Nanobody mutants against the UPF0102 protein C7381_104130

The target is the UPF0102 protein C7381_104130 from Tissierellia.

Target sequence: MKSNNKIVGNLGEDMAAEYLEKHGYMIFKRNYRNRYGEVDIIAIKDEFLVFVEVKARKNRMFGNPQDAVDDEKIRHIVDVSDGFMREMNWSDITVRFDIVEIVFDENYINHIENAFYSYR

Starting nanobody (numbered sequentially, not by an antibody scheme): QVQLQESGGGLVQAGGSLRLSCVASGRSMDDDFLVWFRQAPGKERKFVAAIRLGRTSYAESVKGRFTISRDNAKNTVHLQMNSLKPEDTAVYYCHSYDSETDEQYWGKGTQVTVSS

Modelled complex:
């Protein structure tokens, strides 16, 4: 059911945002959406504008290969980032794409920097 | 209505310093995400520095030489630029973003010229 997944997702995003702030990230926007899709967190750290996808789950009962961010999702997140830059009239800032994994039952957070790249 | 106005630019020799200011009118910037960008002729705008709620971030090319700060009482953000280099020559733009309304504002820019 989508309501349980939404509640888990919302808690995961809160945990990810707190984690990122504790690690020196300035959270710019959460749940940003444009015509290309959505990204969970946009943040700035050092010279990087960082687009973060949060992957939260209750436990580790057999991970699925589909739990990874696939090529289509990657393309959408890259397109979302381009739309953000255009909307804000920002340019020539180094963009980075990260994943934050969360497993609630383990109180586990894993921040994967440069999880994928834009080929632009 | 809401306006951002940069000041403090000018001509300075390499190794010198300048202090830029951006004053907002029409609303408080206390909780805004505040950014300095710069644009050299024929180039795209480049990120320089950002500040929000006391946390700061800098482009690698200016780290250690530039300091962004804000004065909430004067509704002003500053960019202290030290050890200036000719490659710092650009128009410097102030930008603010209100995360609650998604409104954003740009100033008209102030010219900084660094001679060798």
């Amino acid at each position: 059911m989508k309501s349980n997944n939404k509640i888990v997702g919302n808690l995961g995003e809160d945990m990810a945002a707190e984690y990122l702030e504790k690690h020196g990230y300035m959270i710019f926007k959460r749940n940003y959406r444009n015509r290309y899709g959505e990204v969970d967190i946009i943040a700035i750290k050092d010279e990087f504008l960082v687009f973060v996808e949060v992957k939260a789950r209750k436990n580790r009962m057999f991970g699925n290969p589909q739990d990874a961010v696939d090529d289509e999702k990657i393309r959408h997140i890259v397109d979302v980032s381009d739309g953000f830059m255009r909307e804000m009239n920002w340019s020539d800032i180094t963009v980075r794409f990260d994943i934050v994994e969360i497993v609630f039952d383990e109180n586990y957070i894993n921040h994967i920097e440069n999880a994928f790249y834009s080929y632009r | 209505q809401v306006q951002l106005q940069e000041s403090g630019g000018g001509l300075v020799q390499a190794g010198g310093s300048l202090r830029l200011s951006c004053v907002a009118s029409g609303r408080s910037m206390d909780d805004d995400f505040l950014v300095w960008f710069r644009q050299a002729p024929g180039k795209e705008r480049k990120f320089v520095a950002a500040i929000r709620l006391g946390r700061t971030s800098y482009a690698e090319s200016v780290k250690g030489r530039f300091t962004i700060s804000r004065d909430n009482a004067k509704n002003t953000v500053h960019l202290q630029m030290n050890s200036l280099k000719p490659e710092d020559t650009a128009v410097y733009y102030c930008h603010s973003y209100d995360s609650e309304t998604d409104e954003q504002y740009w100033g008209k820019g102030t010219q900084v010229t660094v001679s060798s």

All structures and outcomes described here are computed predictions that have not been checked by measurement.

Mutant 1. Y58L replaces a CDR2 tyrosine that only grazes target D46 and E47. The swap is predicted to spare affinity for the target. Leucine makes the same glancing contact, which suggests that the aromatic ring and its hydroxyl add little at this acidic edge of the site. The starting design remains the current lead.

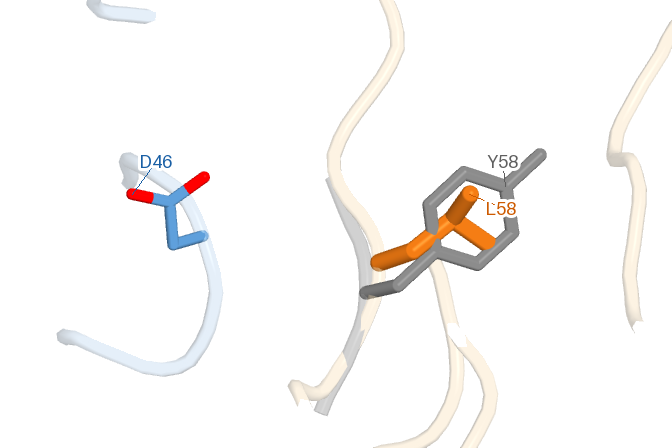
Y58L beside target D46, with the old side chain in gray, the new one in orange and target residues in blue. Each close-up shows one of several predicted models, with close polar atoms joined by dashes; the text follows the consensus of the predictions, so the two can differ.

Mutant 2. F33H + E103D combines swaps in CDR1 and CDR3. Binder F33 rests on a hydrophobic patch of target strand residues, M26, F28 and I44, while E103 has no lasting contact with the target. Calculations indicate that the pair is about neutral toward complex formation. H33 keeps M26 and F28 and hydrogen-bonds to the backbone of target I27, but both it and binder F47 lose touch with I44. D103 stays clear of the target. The new polar bond may offset the lost packing, and neither swap is kept.

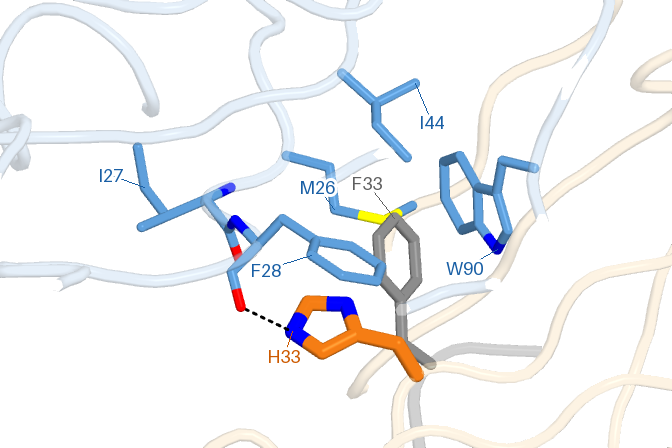
F33H among target M26, I27, F28, I44 and W90.

Mutant 3. F33W enlarges the CDR1 ring that lies against target M26, F28 and I44. By the model's reckoning, this variant is a weaker binder than the current lead. Tryptophan retains those partners and also reaches target I27, but binder F47 comes away from I44. That loss also occurs in mutant 2 without a net penalty, so it is not a sufficient explanation. The indole may simply be too bulky to sit comfortably on the patch.

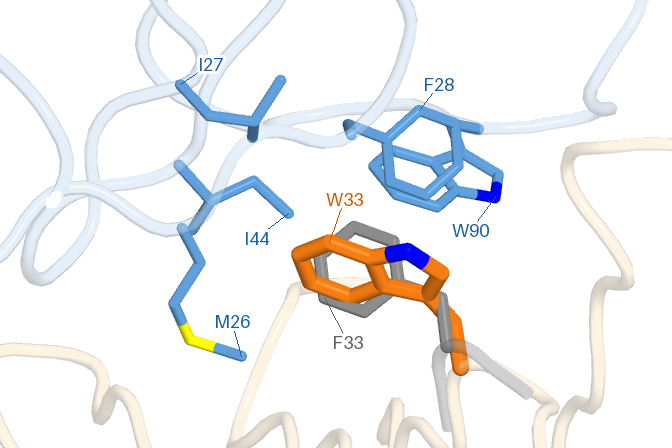
F33W with target M26, I27, F28, I44 and W90.

Mutant 4. F33Y adds a hydroxyl to the same ring, over target M26, F28 and I44. Against the target, it is expected to make for a much worse binder. The model finds no reliable placement for this nanobody, so there are no new contacts to interpret. Since histidine is tolerated here, polarity alone is an unlikely cause, and a hydroxyl at the far tip of the ring may lack room or a bonding partner.

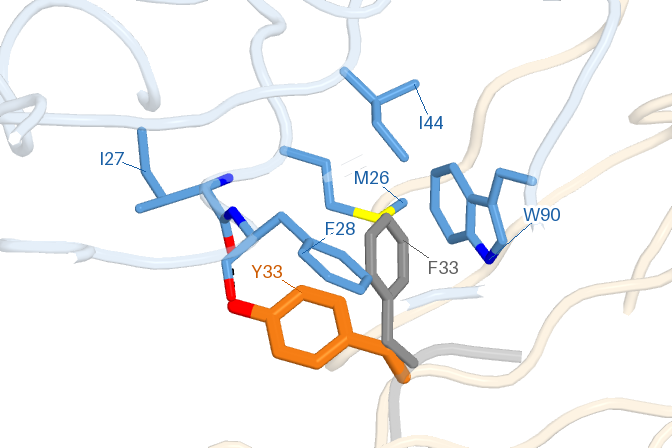
F33Y shown with target M26, I27, F28, I44 and W90.

Mutant 5. H95S shortens a residue at the base of CDR3 that both leans on and hydrogen-bonds to target W90. For this binder, the swap is predicted to hinder binding. Serine makes no persistent target contact, and binder Q104 also loses its hydrogen bond to the backbone of target E87. Histidine probably suits the position because it offers the tryptophan both a flat surface and a polar partner, at a distance serine cannot span.

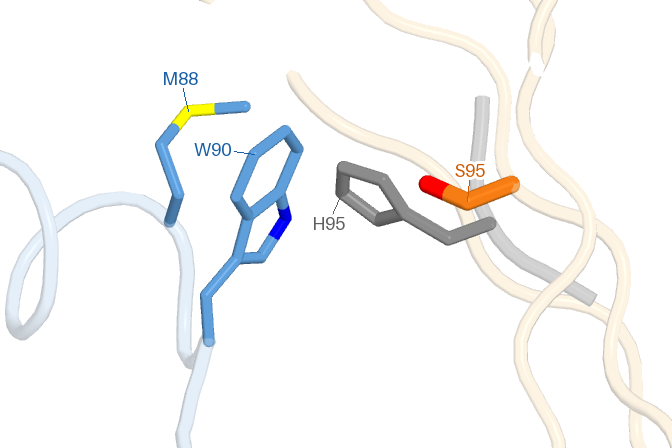
H95S near target M88 and W90.

Mutant 6. The binder is altered by D102W, at a CDR3 aspartate that forms a salt bridge with target K29. Its modelled grip on the target is greatly loosened. Tryptophan lies against K29 but cannot pair with its positive charge. Contact with the lysine is apparently a poor substitute for the ion pair, so D102 stays.

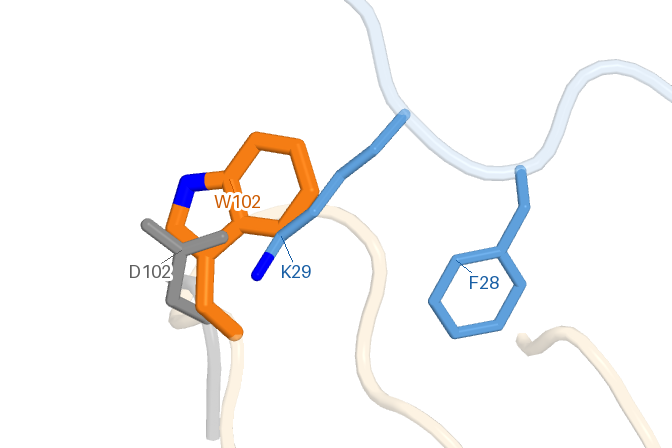
D102W next to target F28 and K29.

Mutant 7. S57Y replaces a CDR2 serine that hydrogen-bonds to the backbone of target D46. The swap severely compromises predicted affinity. Tyrosine gives up that bond and settles against target G24, Y25 and M26, and the nanobody shifts. Binder F37 takes over the contact with target I93 from F47, and binder E44 and R45 gain hydrogen bonds to target T94 and D92, while the salt bridge from binder K63 to target D46 breaks. The ring probably cannot fit where serine sits, and the new contacts do not make up for losing both links to D46.

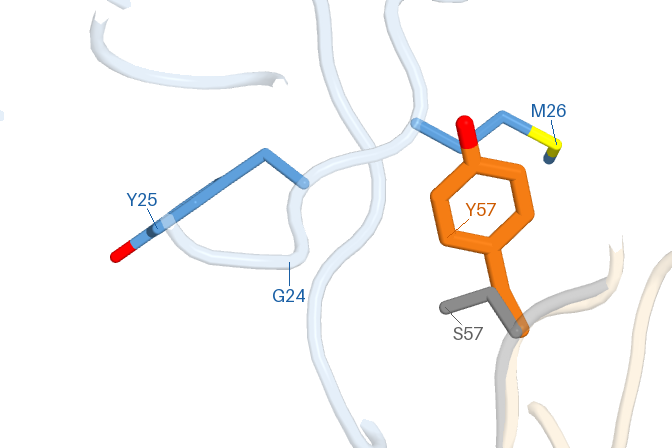
S57Y with target G24, Y25 and M26, the old binder being superimposed on the new pose.

Mutant 8. F33I + S99G changes the CDR1 phenylalanine on target M26, F28 and I44, together with a CDR3 serine that just brushes target F28 and K29. In the calculations, the pair neither favors nor disfavors complex formation appreciably. I33 retains only F28, while the backbone of G99 hydrogen-bonds to target K29. Binder R52 moves against target M26, and binder F47 leaves I44. Gains and losses may cancel, though the two swaps cannot be judged separately. The starting design is still the current lead.

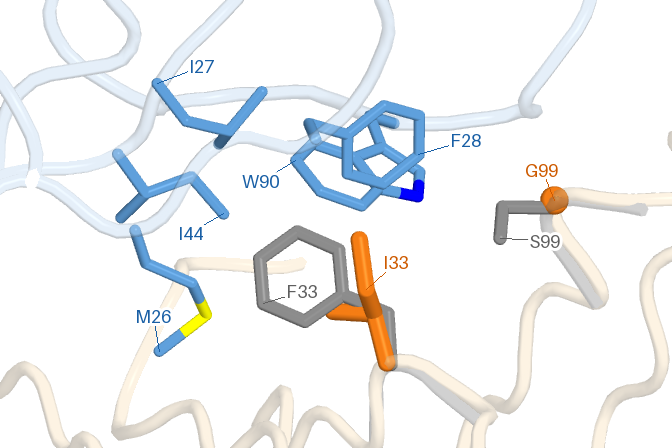
F33I, from the F33I + S99G mutant, with target M26, I27, F28, I44 and W90.

Mutant 9. S57K puts a long, positively charged side chain in place of the serine bonded to the backbone of target D46. The model rates this variant a far weaker binder than the current lead. No well-defined complex emerges. Lysine might seem a good match for the acidic target residues D46 and E47, but this result and that of S57Y suggest that a short hydrogen bond in a confined space matters more than charge.

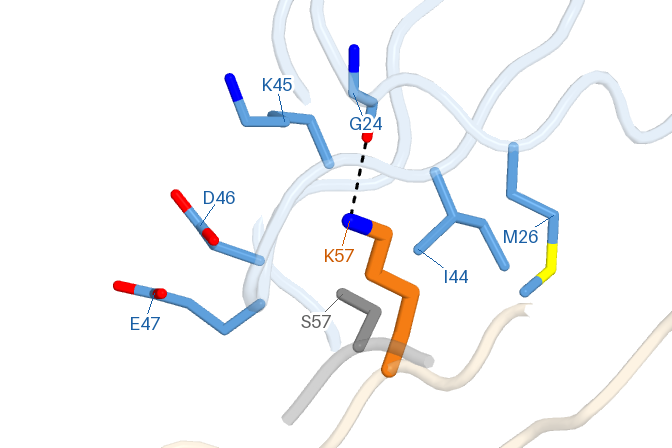
S57K with target G24, M26, I44, K45, D46 and E47.

Mutant 10. R52G + R55S removes two CDR2 arginines. Binder R52 only skims target M26 and I27, whereas R55 lies against M26 and hydrogen-bonds to the backbone of target E21. Against the target, the pair makes for a better binder in the prediction. G52 stays marginally in touch with M26, and S55 keeps the M26 contact without the E21 bond. Binder W106 gains a hydrogen bond to the backbone of target M88, while binder F47 loses I44. Shedding two long, flexible, charged side chains may let CDR2 settle more easily over the methionine, but neither swap can be credited alone. Both are carried forward in the new current lead.

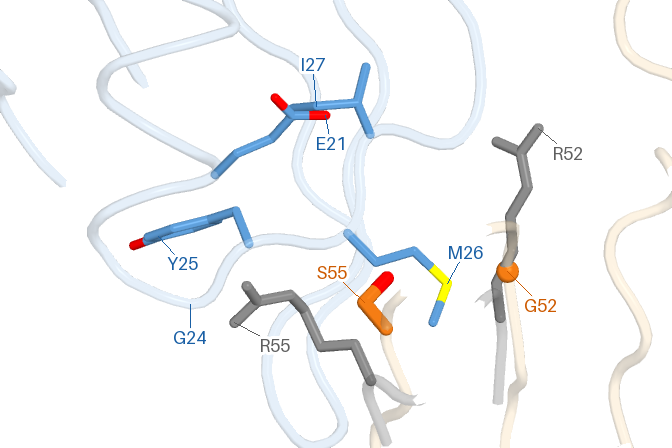
R52G + R55S with target E21, G24, Y25, M26 and I27.

Mutant 11. A50L enlarges a CDR2 alanine that touches target M26. For this binder, the swap is expected to hinder binding badly. Leucine reaches target I44 as well as M26, and binder K46 gains a salt bridge to target D92. However, binder F33 loses target I27, binder V35 loses target W90, and the bond from binder W106 to the M88 backbone disappears. Binder E60 also comes close to the like-charged target E47. The larger side chain probably acts as a wedge, gaining local contact while unsettling the rest of the interface.

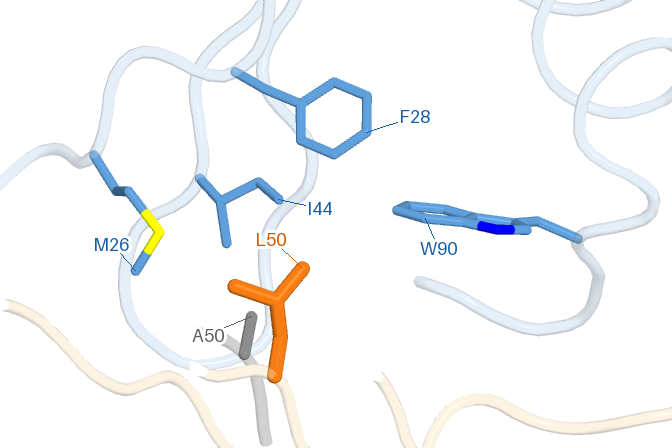
A50L among target M26, F28, I44 and W90.

Mutant 12. The binder is altered by S55G + Y97T, at the CDR2 serine touching target M26 and the CDR3 tyrosine resting on target F28 and M88. Its computed hold on the target is much weakened. The model cannot settle on a bound arrangement. Threonine is likely too short to bridge F28 and M88, and glycine may make CDR2 too flexible, so either swap could be responsible.

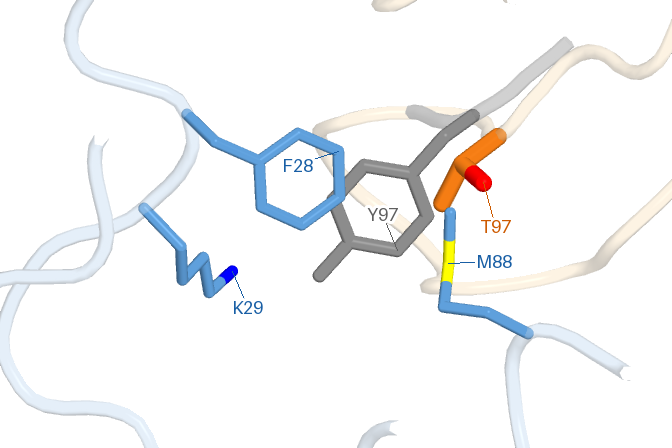
Y97T, from the S55G + Y97T mutant, with target F28, K29 and M88.

Mutant 13. T56Y + A59R changes two peripheral CDR2 residues, T56 at the fringe of target M26 and A59 at the fringe of target E47. The pair is predicted to compromise affinity. Y56 still hardly meets M26, while R59 forms a salt bridge with E47. These contacts do not explain the decline, but they show that an added ion pair is no guarantee of a better design.

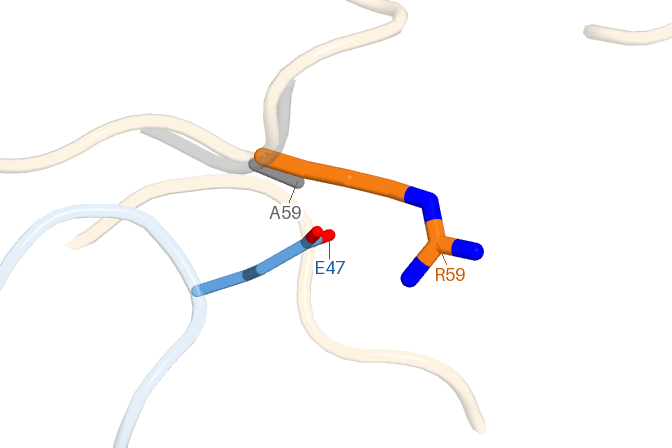
A59R, from the T56Y + A59R mutant, beside target E47.

Mutant 14. A50H + Y97F swaps the alanine against target M26 and the tyrosine against target F28 and M88. Calculations indicate that the pair strongly disfavors complex formation. The position of the nanobody is too uncertain for contacts to be assigned. Crowding at position 50 would agree with A50L, although loss of the Y97 hydroxyl may also contribute.

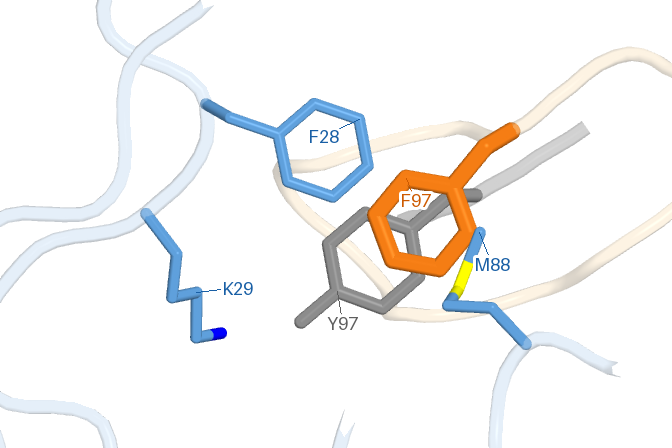
Y97F, from the A50H + Y97F mutant, with target F28, K29 and M88.

Mutant 15. F33L + Y58F alters binder F33, which in the current lead covers target M26, I27 and F28, and binder Y58, which grazes target D46 and E47. By the model's estimate, this variant binds far more weakly than the current lead. L33 keeps M26 and F28, and F58 remains peripheral. The nanobody shifts, losing the hydrogen bonds from binder H95 to target W90 and from binder W106 to the M88 backbone. Target E47 gains a salt bridge with binder K63 but also an unfavorable neighbor in binder E60. Disruption around W90 may account for the decline. The earlier tolerance of Y58L casts suspicion on F33L, without proving it responsible.

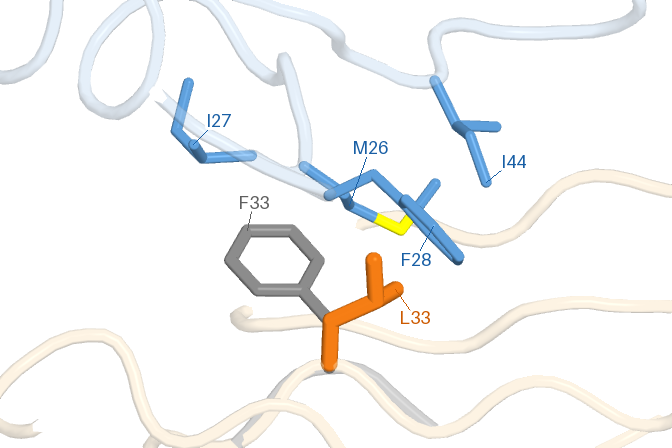
F33L, from the F33L + Y58F mutant, with target M26, I27, F28 and I44, the old binder being superimposed on the new pose.

Mutant 16. S57G + D102P replaces the serine bonded to the backbone of target D46 and the aspartate paired with target K29. Against the target, the combination is predicted to make for a far worse binder. No credible bound structure is obtained. Neither new residue can supply the side-chain interaction it replaces, and proline may also distort CDR3. The result agrees with the single swaps at both positions but does not separate their shares.

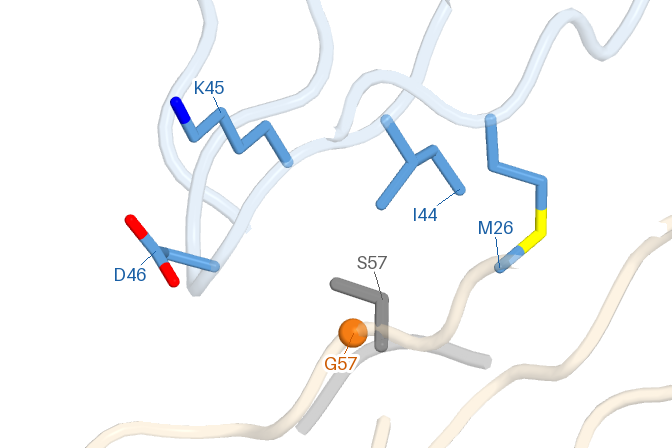
S57G, from the S57G + D102P mutant, with target M26, I44, K45 and D46.

Mutant 17. F33N puts a small amide in place of the CDR1 ring over target M26, I27 and F28. For this binder, the swap is predicted to help binding. Asparagine stays against M26 and F28 and hydrogen-bonds to the backbone of F28. Binder F47 regains target I44, and binder Y97 extends its contacts to target K29. The position seems to reward a compact side chain that can bond to the exposed strand backbone. Histidine makes a similar bond but breaks even in its mutant, perhaps because its ring is bulkier, and none of the larger or purely hydrophobic replacements yields a gain. F33N is carried forward.

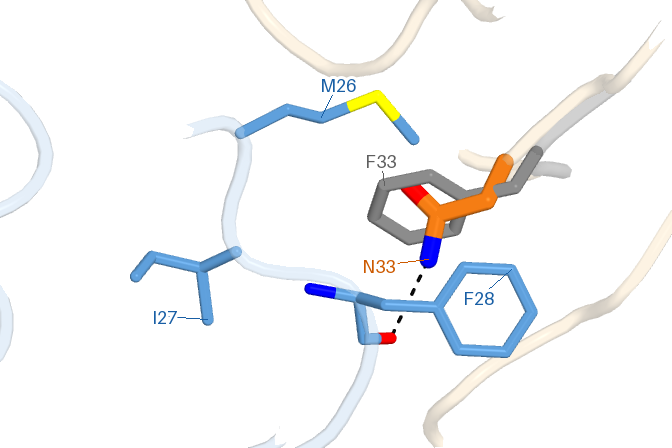
F33N with target M26, I27 and F28.

The best design overall is mutant 17, which carries F33N + R52G + R55S. It is predicted to bind far better than the starting nanobody, and its interface is modelled with confidence.

Final sequence: QVQLQESGGGLVQAGGSLRLSCVASGRSMDDDNLVWFRQAPGKERKFVAAIGLGSTSYAESVKGRFTISRDNAKNTVHLQMNSLKPEDTAVYYCHSYDSETDEQYWGKGTQVTVSS

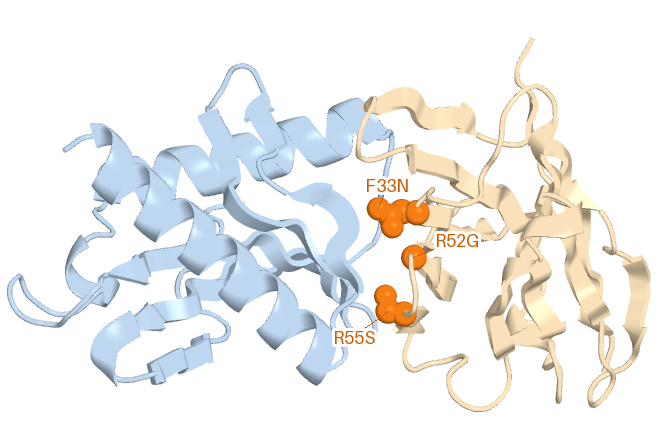
The whole final complex, with the target in pale blue, the binder in pale orange and the side chains that differ from the start as orange spheres.

Over the target strand that carries M26, I27 and F28, the predictions favor compact binder side chains. These are an asparagine at 33 that reaches the backbone, an alanine at 50, and the glycine and serine pair at 52 and 55. Two polar anchors flank this patch: binder S57 bonds to the backbone of target D46, supported by a salt bridge from binder K63, and binder D102 pairs with target K29. Every mutant that replaces S57 or D102 fares much worse.

Around target M88 and W90, the favored design uses rings. Binder H95 both contacts and hydrogen-bonds to W90, and Y97 spans target F28, K29 and M88, although Y97 is only ever changed alongside another residue. Framework F37 and W106 also enclose W90, and F47 covers target I44 and I93, but these positions are untested.

The predictions argue against larger rings at 33, added bulk at 50 or 57, a shortened side chain at 95, and loss of the negative charge at 102. Extra contacts and salt bridges are not reliable gains in themselves, particularly when they come at the cost of existing bonds to target D46, M88 or W90.